# Editing a nanobody against a copper-binding protein

The target is a copper-binding protein from Roseobacteraceae, or possibly one domain of it. The site is a patch of strands and neighbouring loops, with aromatic, aliphatic and charged side chains.

Target sequence: MYNSVRKTAMVSVTVGLVLSAGSAVAQTHYVLIHDRGFFPAVTYLQPGDKVQFTNEASDVRSILGDRKSWKSGNMSRGQTFTYPVDSKTPLQFVATGETRYGEVSYTGEISFAAPPLSE

Starting nanobody: DVQLVESGGGLVQAGGSLRLSCAASGFTFNIPQSYWGRQAPGKGREWVSGIVVDGPFIAYASSVKGRFTISRDNAKNTLYLQMNNLKPEDTALYYCARYVSENKDKQKLYWGQGTQVTVSS

Structure prediction before any mutation:
């Protein structure tokens, strides 16, 4: 049970190099699925965070984590899907769908690295 | 109640420029991600450009890259789209979208009503 934040941190018996008693509340990051990709293409987050996908493509999309580690199922336009990320979550995910021009497929990423500096 | 209001549309000749604005009002506390979309007559919505606060991330649809520039003014809580070298195919209703917390467990994508851009040949 990880959501008891500060109260359960003392149960972490590992030297804290893995999961300190940090009390960070899980942050939700937002990824838009559009007809030709994800925006942002790379989401910088920490294990324990969540990713909420919103399908704004013209057609149904399904998202699949790398090596089929997780899946959203079919998402109609406007639907959302939220996936909790942990330290073992594969970094890449793929959207697939059928369009009038055939099947489309494109990749998005998560990263545990610090985000690049921005303006 | 969050409201997004676009402005700056109008009629312009091909090759011209327009600058669109999207002002957020109501309870917009933090706007981490924002984008512009457009809908031409008889077509579905098309993503145009997006901007992200938490990373140095700006992206454009290939059809507008090099001609359109997205920016934001955090002090004014306003999103901009500078559109240069406009073409008749850019004719569309342009709208902004932003993620806003609906409650502690849910974020929702909110859309403006749009501003019409018409490019004559």
């Amino acid at each position: 049970m990880y959501n008891s934040v500060r109260k359960t941190a003392m149960v972490s018996v590992t030297v804290g190099l893995v999961l300190s008693a940090g009390s960070a509340v899980a942050q939700t990051h937002y990824v838009l699925i559009h007809d030709r990709g994800f925006f942002p293409a790379v989401t910088y987050l920490q294990p324990g965070d969540k990713v909420q996908f919103t399908n704004e493509a013209s057609d149904v999309r399904s998202i699949l984590g790398d090596r089929k580690s997780w899946k959203s199922g079919n998402m109609s336009r406007g639907q959302t899907f939220t996936y909790p990320v942990d330290s073992k979550t594969p970094l890449q995910f793929v959207a697939t769908g059928e369009t009038r021009y055939g099947e489309v497929s494109y990749t998005g990423e998560i990263s545990f690295a610090a985000p690049p500096l921005s303006e | 109640d969050v409201q997004l209001v676009e402005s700056g549309g109008g009629l312009v000749q091909a090759g011209g420029s327009l600058r669109l604005s999207c002002a957020a009002s109501g309870f917009t506390f933090n706007i981490p991600q924002s984008y512009w979309g457009r809908q031409a007559p008889g077509k579905g919505r098309e993503w145009v450009s997006g901007i992200v606060v938490d990373g140095p991330f700006i992206a454009y649809a290939s059809s507008v890259k090099g001609r359109f520039t997205i920016s934001r003014d955090n002090a004014k809580n306003t999103l901009y789209l500078q559109m240069n070298n406009l073409k008749p195919e850019d004719t569309a209703l342009y709208y902004c979208a932003r993620y806003v917390s609906e409650n502690k467990d849910k974020q929702k994508l909110y859309w403006g009503q749009g501003t019409q851009v018409t490019v004559s040949s």

Every structure here, like every gain or loss in binding, is a computed estimate rather than a measurement. Numbering runs sequentially along each chain and follows no antibody scheme. Each round edits the parent sequence, meaning the best design so far.

## The CDR3 and CDR2 loops

What's the likely effect of V100A? Likely a large loss in binding. The binder's V100, in CDR3, has no consistent contact with the target, yet the alanine variant cannot be placed reliably. The contacts don't explain this; valine's branched side chain may support the loop's shape.

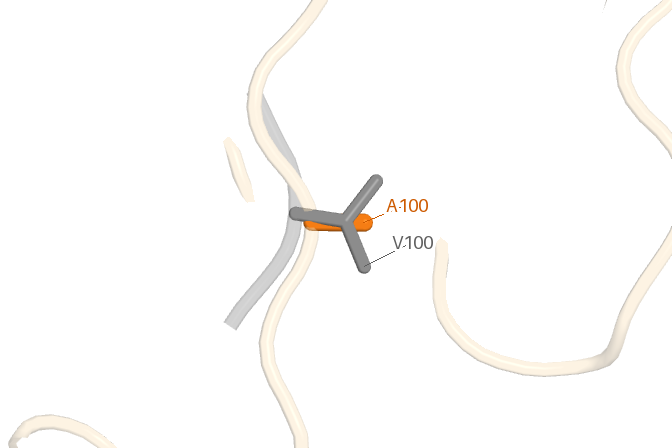
The V100A edit, with the old side chain gray and the new one orange; target residues, blue in close-ups, are too distant to appear here. In every panel, a dashed line is a polar contact in that particular model; only those that persist from model to model count as bonds in the text.

Is the P56I variant an improvement over the parent sequence? No, it's predicted to be a big step backward. In CDR2, P56 rests against the target's P116, L117 and S118, and with isoleucine no dependable complex emerges. Both residues are nonpolar, so proline's compact ring or restricted backbone may be what matters.

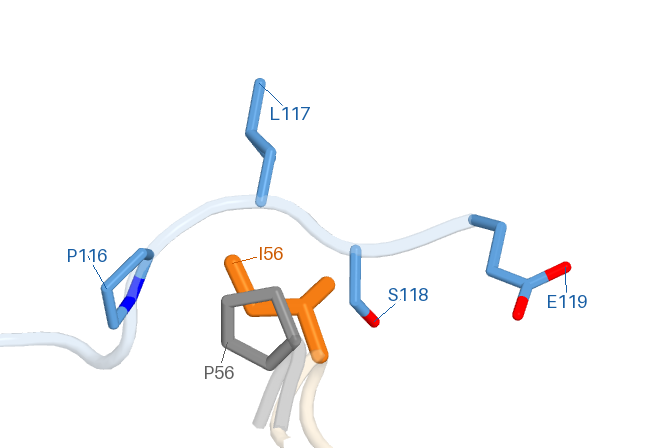
P56I overlaid on the parent's pose, beside target P116, L117, S118 and E119.

## Around the target's L32, T54 and E56

What would you expect if Y35F+L109Q were applied to the binder? Expect much weaker binding. Y35 in CDR1 lies against target L32, while L109 in CDR3 only grazes target L32 and E56. One edit removes a hydroxyl and the other adds a polar amide. The variant's placement is uncertain, and this round cannot separate the two.

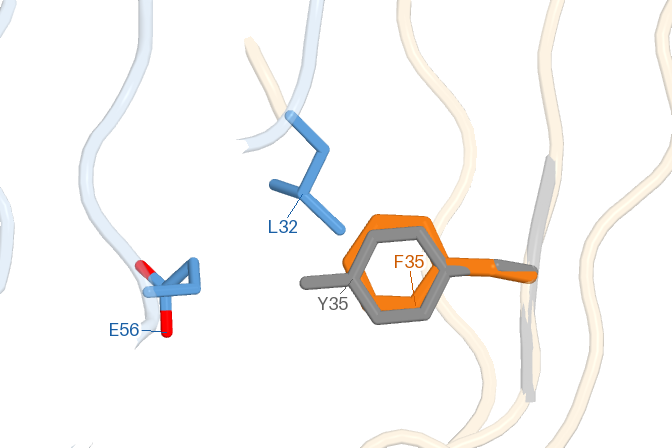
Y35F overlaid on the parent's pose, with target L32 and E56.

Does L109H disrupt the binder's association with the target? Yes, severely, in the prediction. Leucine's contact with target L32 and E56 is marginal, but a polar histidine ring leaves no clear binding mode. So light a contact hardly explains the loss; leucine may help organize CDR3.

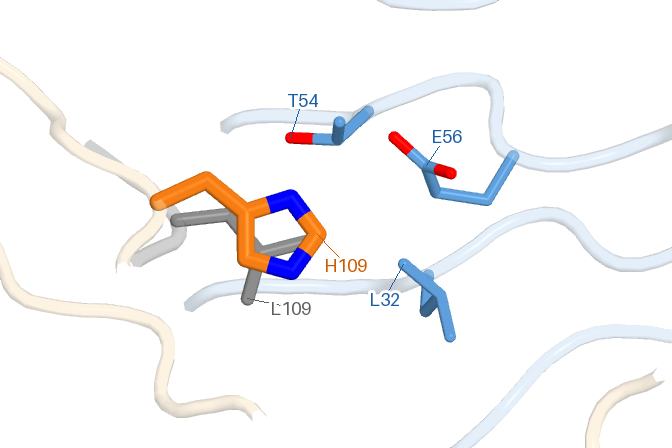
L109H overlaid on the parent's pose, with target L32, T54 and E56.

What's the likely effect of Y99W+L109P? Likely a loss in binding, with no reliable placement. Y99 in CDR3 leans on target Y30 and hydrogen-bonds to target T54. Tryptophan is bulkier and lacks the hydroxyl, while proline constrains the binder's backbone at 109. Either could be responsible.

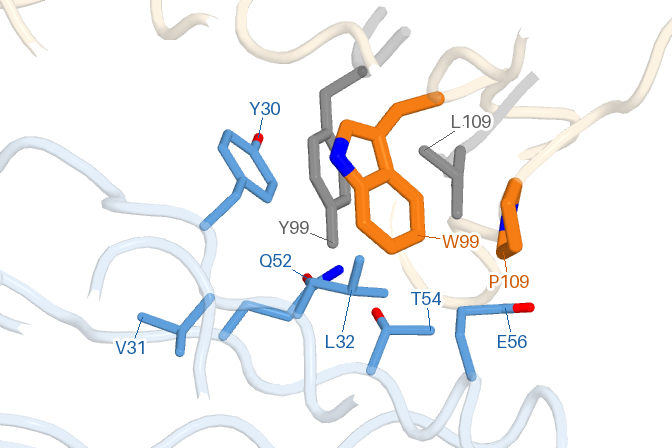
Y99W+L109P near target Y30, V31, L32, Q52, T54 and E56.

Does Y35A improve on the parent sequence? No, modelled binding is far weaker. Alanine removes the ring that covers target L32, and the complex becomes ill-defined. A methyl group is probably too small to take tyrosine's place.

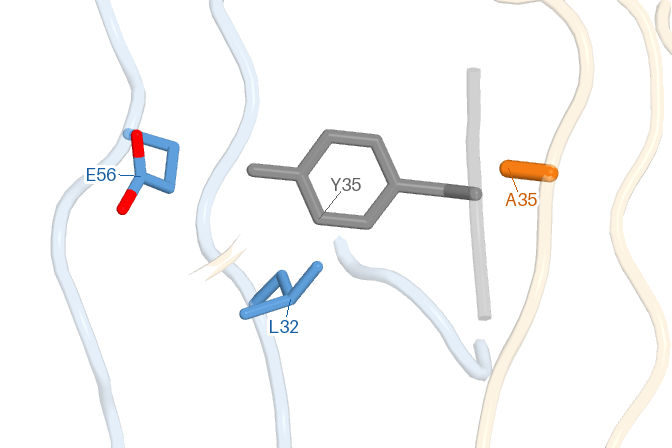
Y35A beside target L32 and E56.

What would you expect from Y99I+L109Y? Much weaker binding, probably. Isoleucine offers neither an aromatic ring for target Y30 nor a hydroxyl for target T54, and tyrosine adds bulk at binder position 109. With no trustworthy structure, the cause remains open.

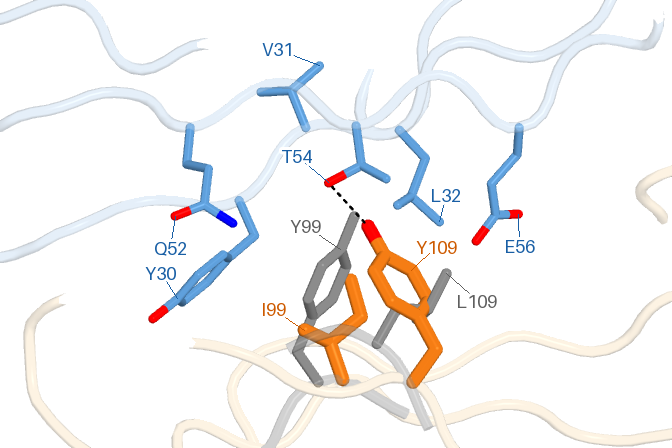
Y99I+L109Y near target Y30, V31, L32, Q52, T54 and E56.

Does Y35F alone disrupt association? Yes, the predicted disruption is large. Phenylalanine keeps a ring that could meet target L32, yet the binder finds no settled position. This suggests that the hydroxyl matters, although it shows no hydrogen bond to the target. The starting design remains the parent sequence.

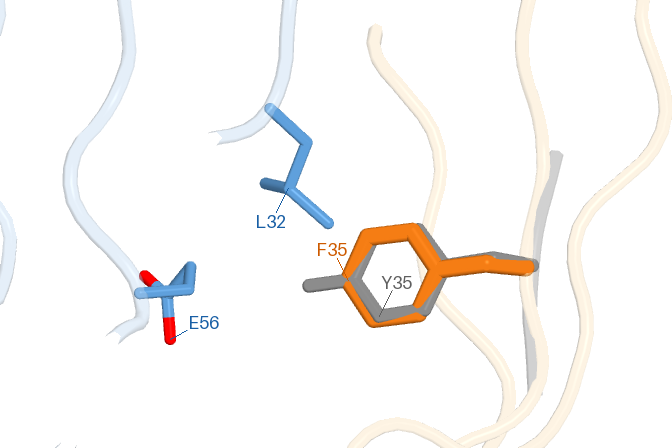
The single edit Y35F overlaid on the parent's pose, with target L32 and E56.

## The target's Y30 strand and the patch around Y44

What's the likely effect of I58T+Q107G? Likely a gain in binding, and both edits are carried forward. In CDR3, Q107 lies against target Y30; glycine instead makes backbone hydrogen bonds to target Y30 and Q52, perhaps because the loop can approach more closely. In CDR2, T58 brushes target F39, where isoleucine has no lasting contact. The binder shifts, and its D105 gains a salt bridge with target K50. Neither edit can be credited alone.

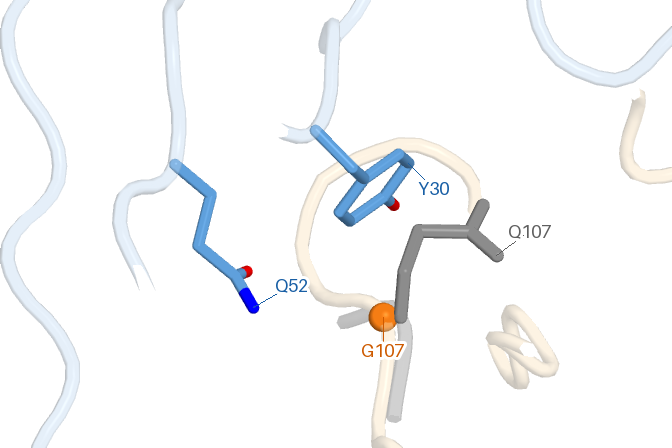
Q107G with target Y30 and Q52.

Is the F57Q variant an improvement over this parent sequence? Yes, a predicted improvement, and it is kept. F57 in CDR2 sits against target Y44, P115 and P116. Glutamine trades that packing for a hydrogen bond to the backbone of target V42, while binder P56 gains contact with target P116. An accessible backbone group plausibly suits an amide better than a ring.

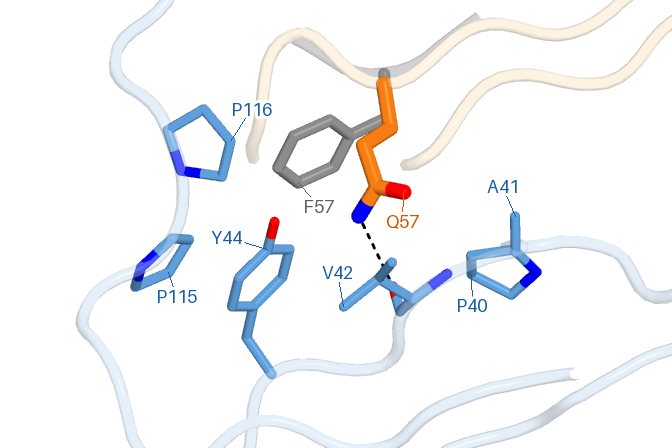
F57Q among target P40, A41, V42, Y44, P115 and P116.

What would you expect if Y35K+K106M were applied? Expect far weaker binding, with no well-defined complex. Lysine brings a charge where binder Y35 meets the target's nonpolar L32, while methionine replaces a CDR3 lysine that only skims target Y30. Earlier results cast suspicion on Y35K, though it is not isolated here.

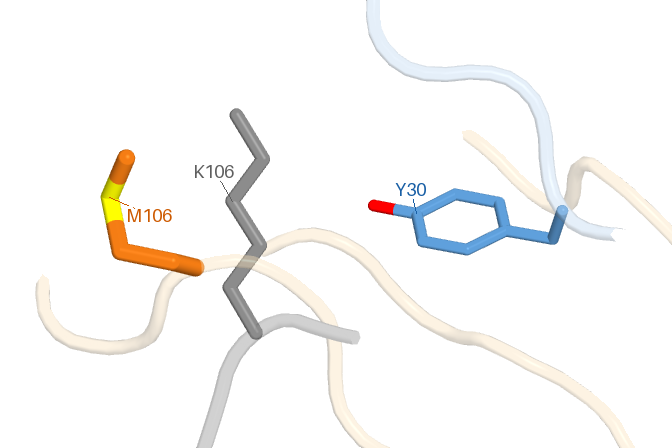
K106M overlaid on the parent's pose, beside target Y30.

Does G55T disrupt association? No, association is predicted to improve, and the edit joins the parent sequence. This CDR2 glycine scarcely reaches target S118, whereas threonine nestles against target Y44 and P115, probably filling unused space. As the binder shifts, I31 and W47 gain packing on target Y30 and L32, respectively, and R45 exchanges packing on target R77 for a backbone hydrogen bond. Binder Q33 loses contact with target F39, and binder P56 with target L117.

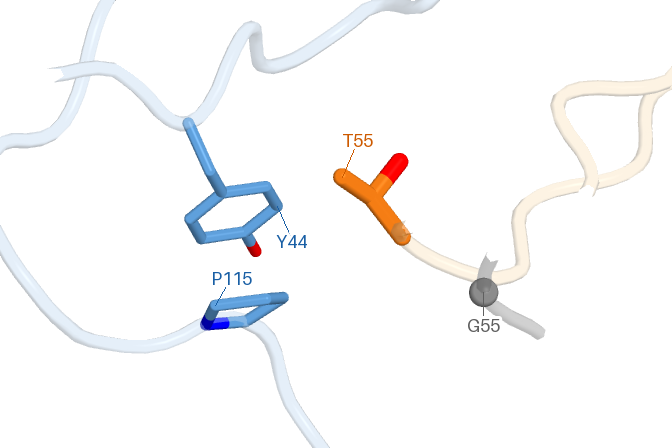
G55T with target Y44 and P115.

## Across the target's Y30 and F39

What's the likely effect of I31V+L109T? Likely a large loss in binding. I31 in CDR1 now rests on target Y30, and L109 in CDR3 on target E56. Both replacements are shorter and may fail to reach, but the variant's structure is too uncertain to tell.

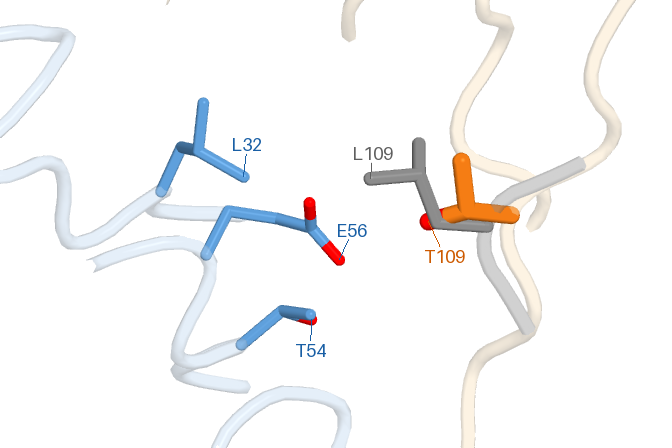
L109T overlaid on the parent's pose, with target L32, T54 and E56.

Is G50Y+Q57I an improvement over the parent sequence? No, it's computed to be a long step backward, with no convincing placement. Isoleucine cannot make glutamine's side-chain hydrogen bond to the target's V42 backbone. G50 in CDR2 lies just within reach of target F39, where tyrosine might crowd the interface. Either edit, or both, could contribute.

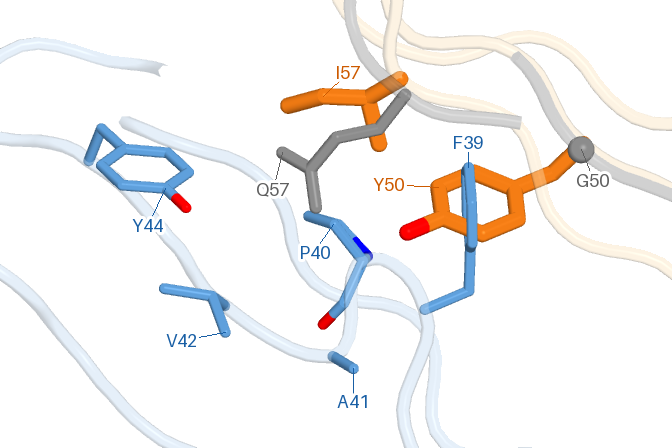
G50Y+Q57I overlaid on the parent's pose, with target F39, P40, A41, V42 and Y44.

What would you expect from Q57F+T58I, which restores two starting residues? Expect much weaker binding. Phenylalanine meets target P116 but gives up the bond to target V42, and isoleucine loses the light touch on target F39. The binder shifts, separating its T55 from target Y44 and its P56 from target S118. These neighbouring CDR2 residues seem to depend on one another.

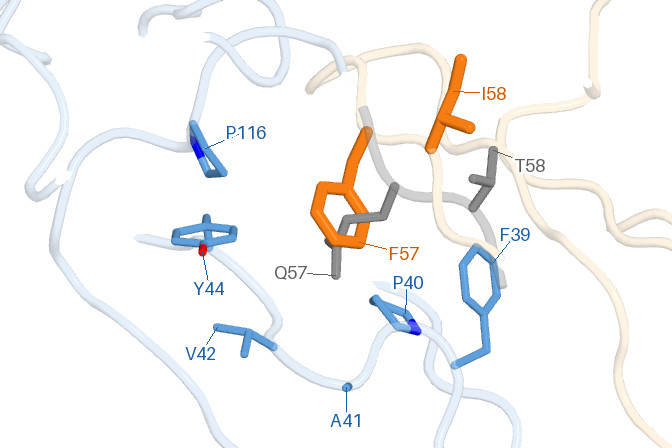
Q57F+T58I among target F39, P40, A41, V42, Y44 and P116.

Does I51D+A59M disrupt association? Yes, the model predicts severe disruption and no clear arrangement. In CDR2, I51 grazes target F39 and A59 fits against it. Aspartate may put a charge into the nanobody's own hydrophobic packing, and methionine may be too long for alanine's space. Their effects are not separated.

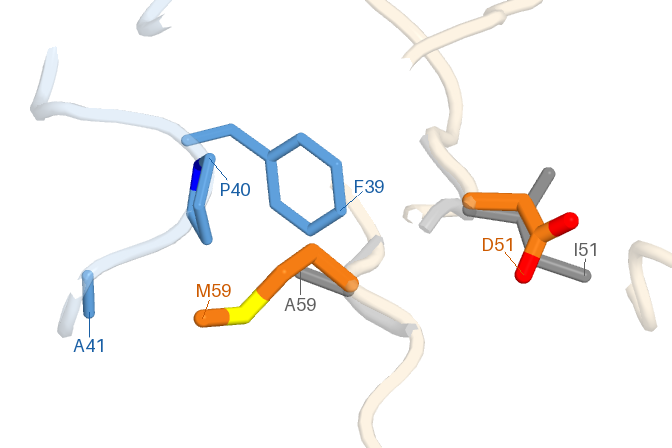
I51D+A59M overlaid on the parent's pose, with target F39, P40 and A41.

What's the likely effect of Q33A? Likely a large loss in binding. Q33 in CDR1 both lies against target Y30 and hydrogen-bonds to its backbone; alanine does neither. The binder shifts, losing I31's packing on target Y30 and R45's backbone bond to target R77. New contacts, from binder P32 to target Y30 and binder Y99 to target T54, apparently don't compensate.

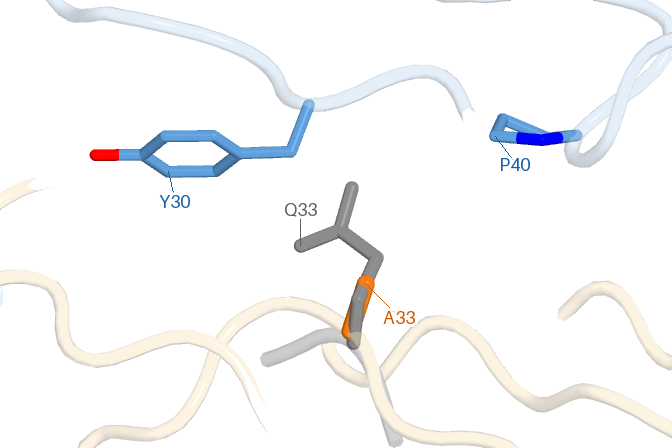
Q33A with target Y30 and P40.

## The whole interface

The best design carries G55T+F57Q+I58T+Q107G and is predicted to bind far better than the start, with a confidently modelled interface.

Final sequence: DVQLVESGGGLVQAGGSLRLSCAASGFTFNIPQSYWGRQAPGKGREWVSGIVVDTPQTAYASSVKGRFTISRDNAKNTLYLQMNNLKPEDTALYYCARYVSENKDKGKLYWGQGTQVTVSS

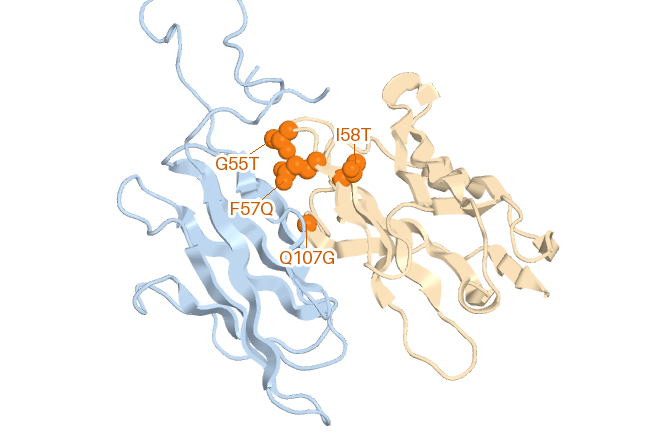
The final complex, with the target pale blue, the binder pale orange and side chains that differ from the start as orange spheres.

The predictions favor a binder that covers the target's L32 and F39 with the rings of Y35 and W47, helped at F39 by the small nonpolar V52 and A59. Binder I31, Q33 and Y99 surround target Y30. Target E56 takes a salt bridge from framework R45 and packing from binder L109 and W111.

They also favor hydrogen bonds involving backbone: glutamines at binder positions 33 and 57 reach the main chain of target Y30 and V42, and the binder's G107, tried only alongside I58T, offers its own to target Q52. In CDR2, threonine at 55 suits target Y44 and P115, with proline retained at 56.

On the binder, the predictions argue against replacing Y35, even with phenylalanine, and against trimming Q33 to alanine. Changes to Y99 or added bulk near target F39 also fare poorly, though only paired edits test them. V100 and L109 are best left alone, since a residue with little target contact can still matter greatly to predicted binding.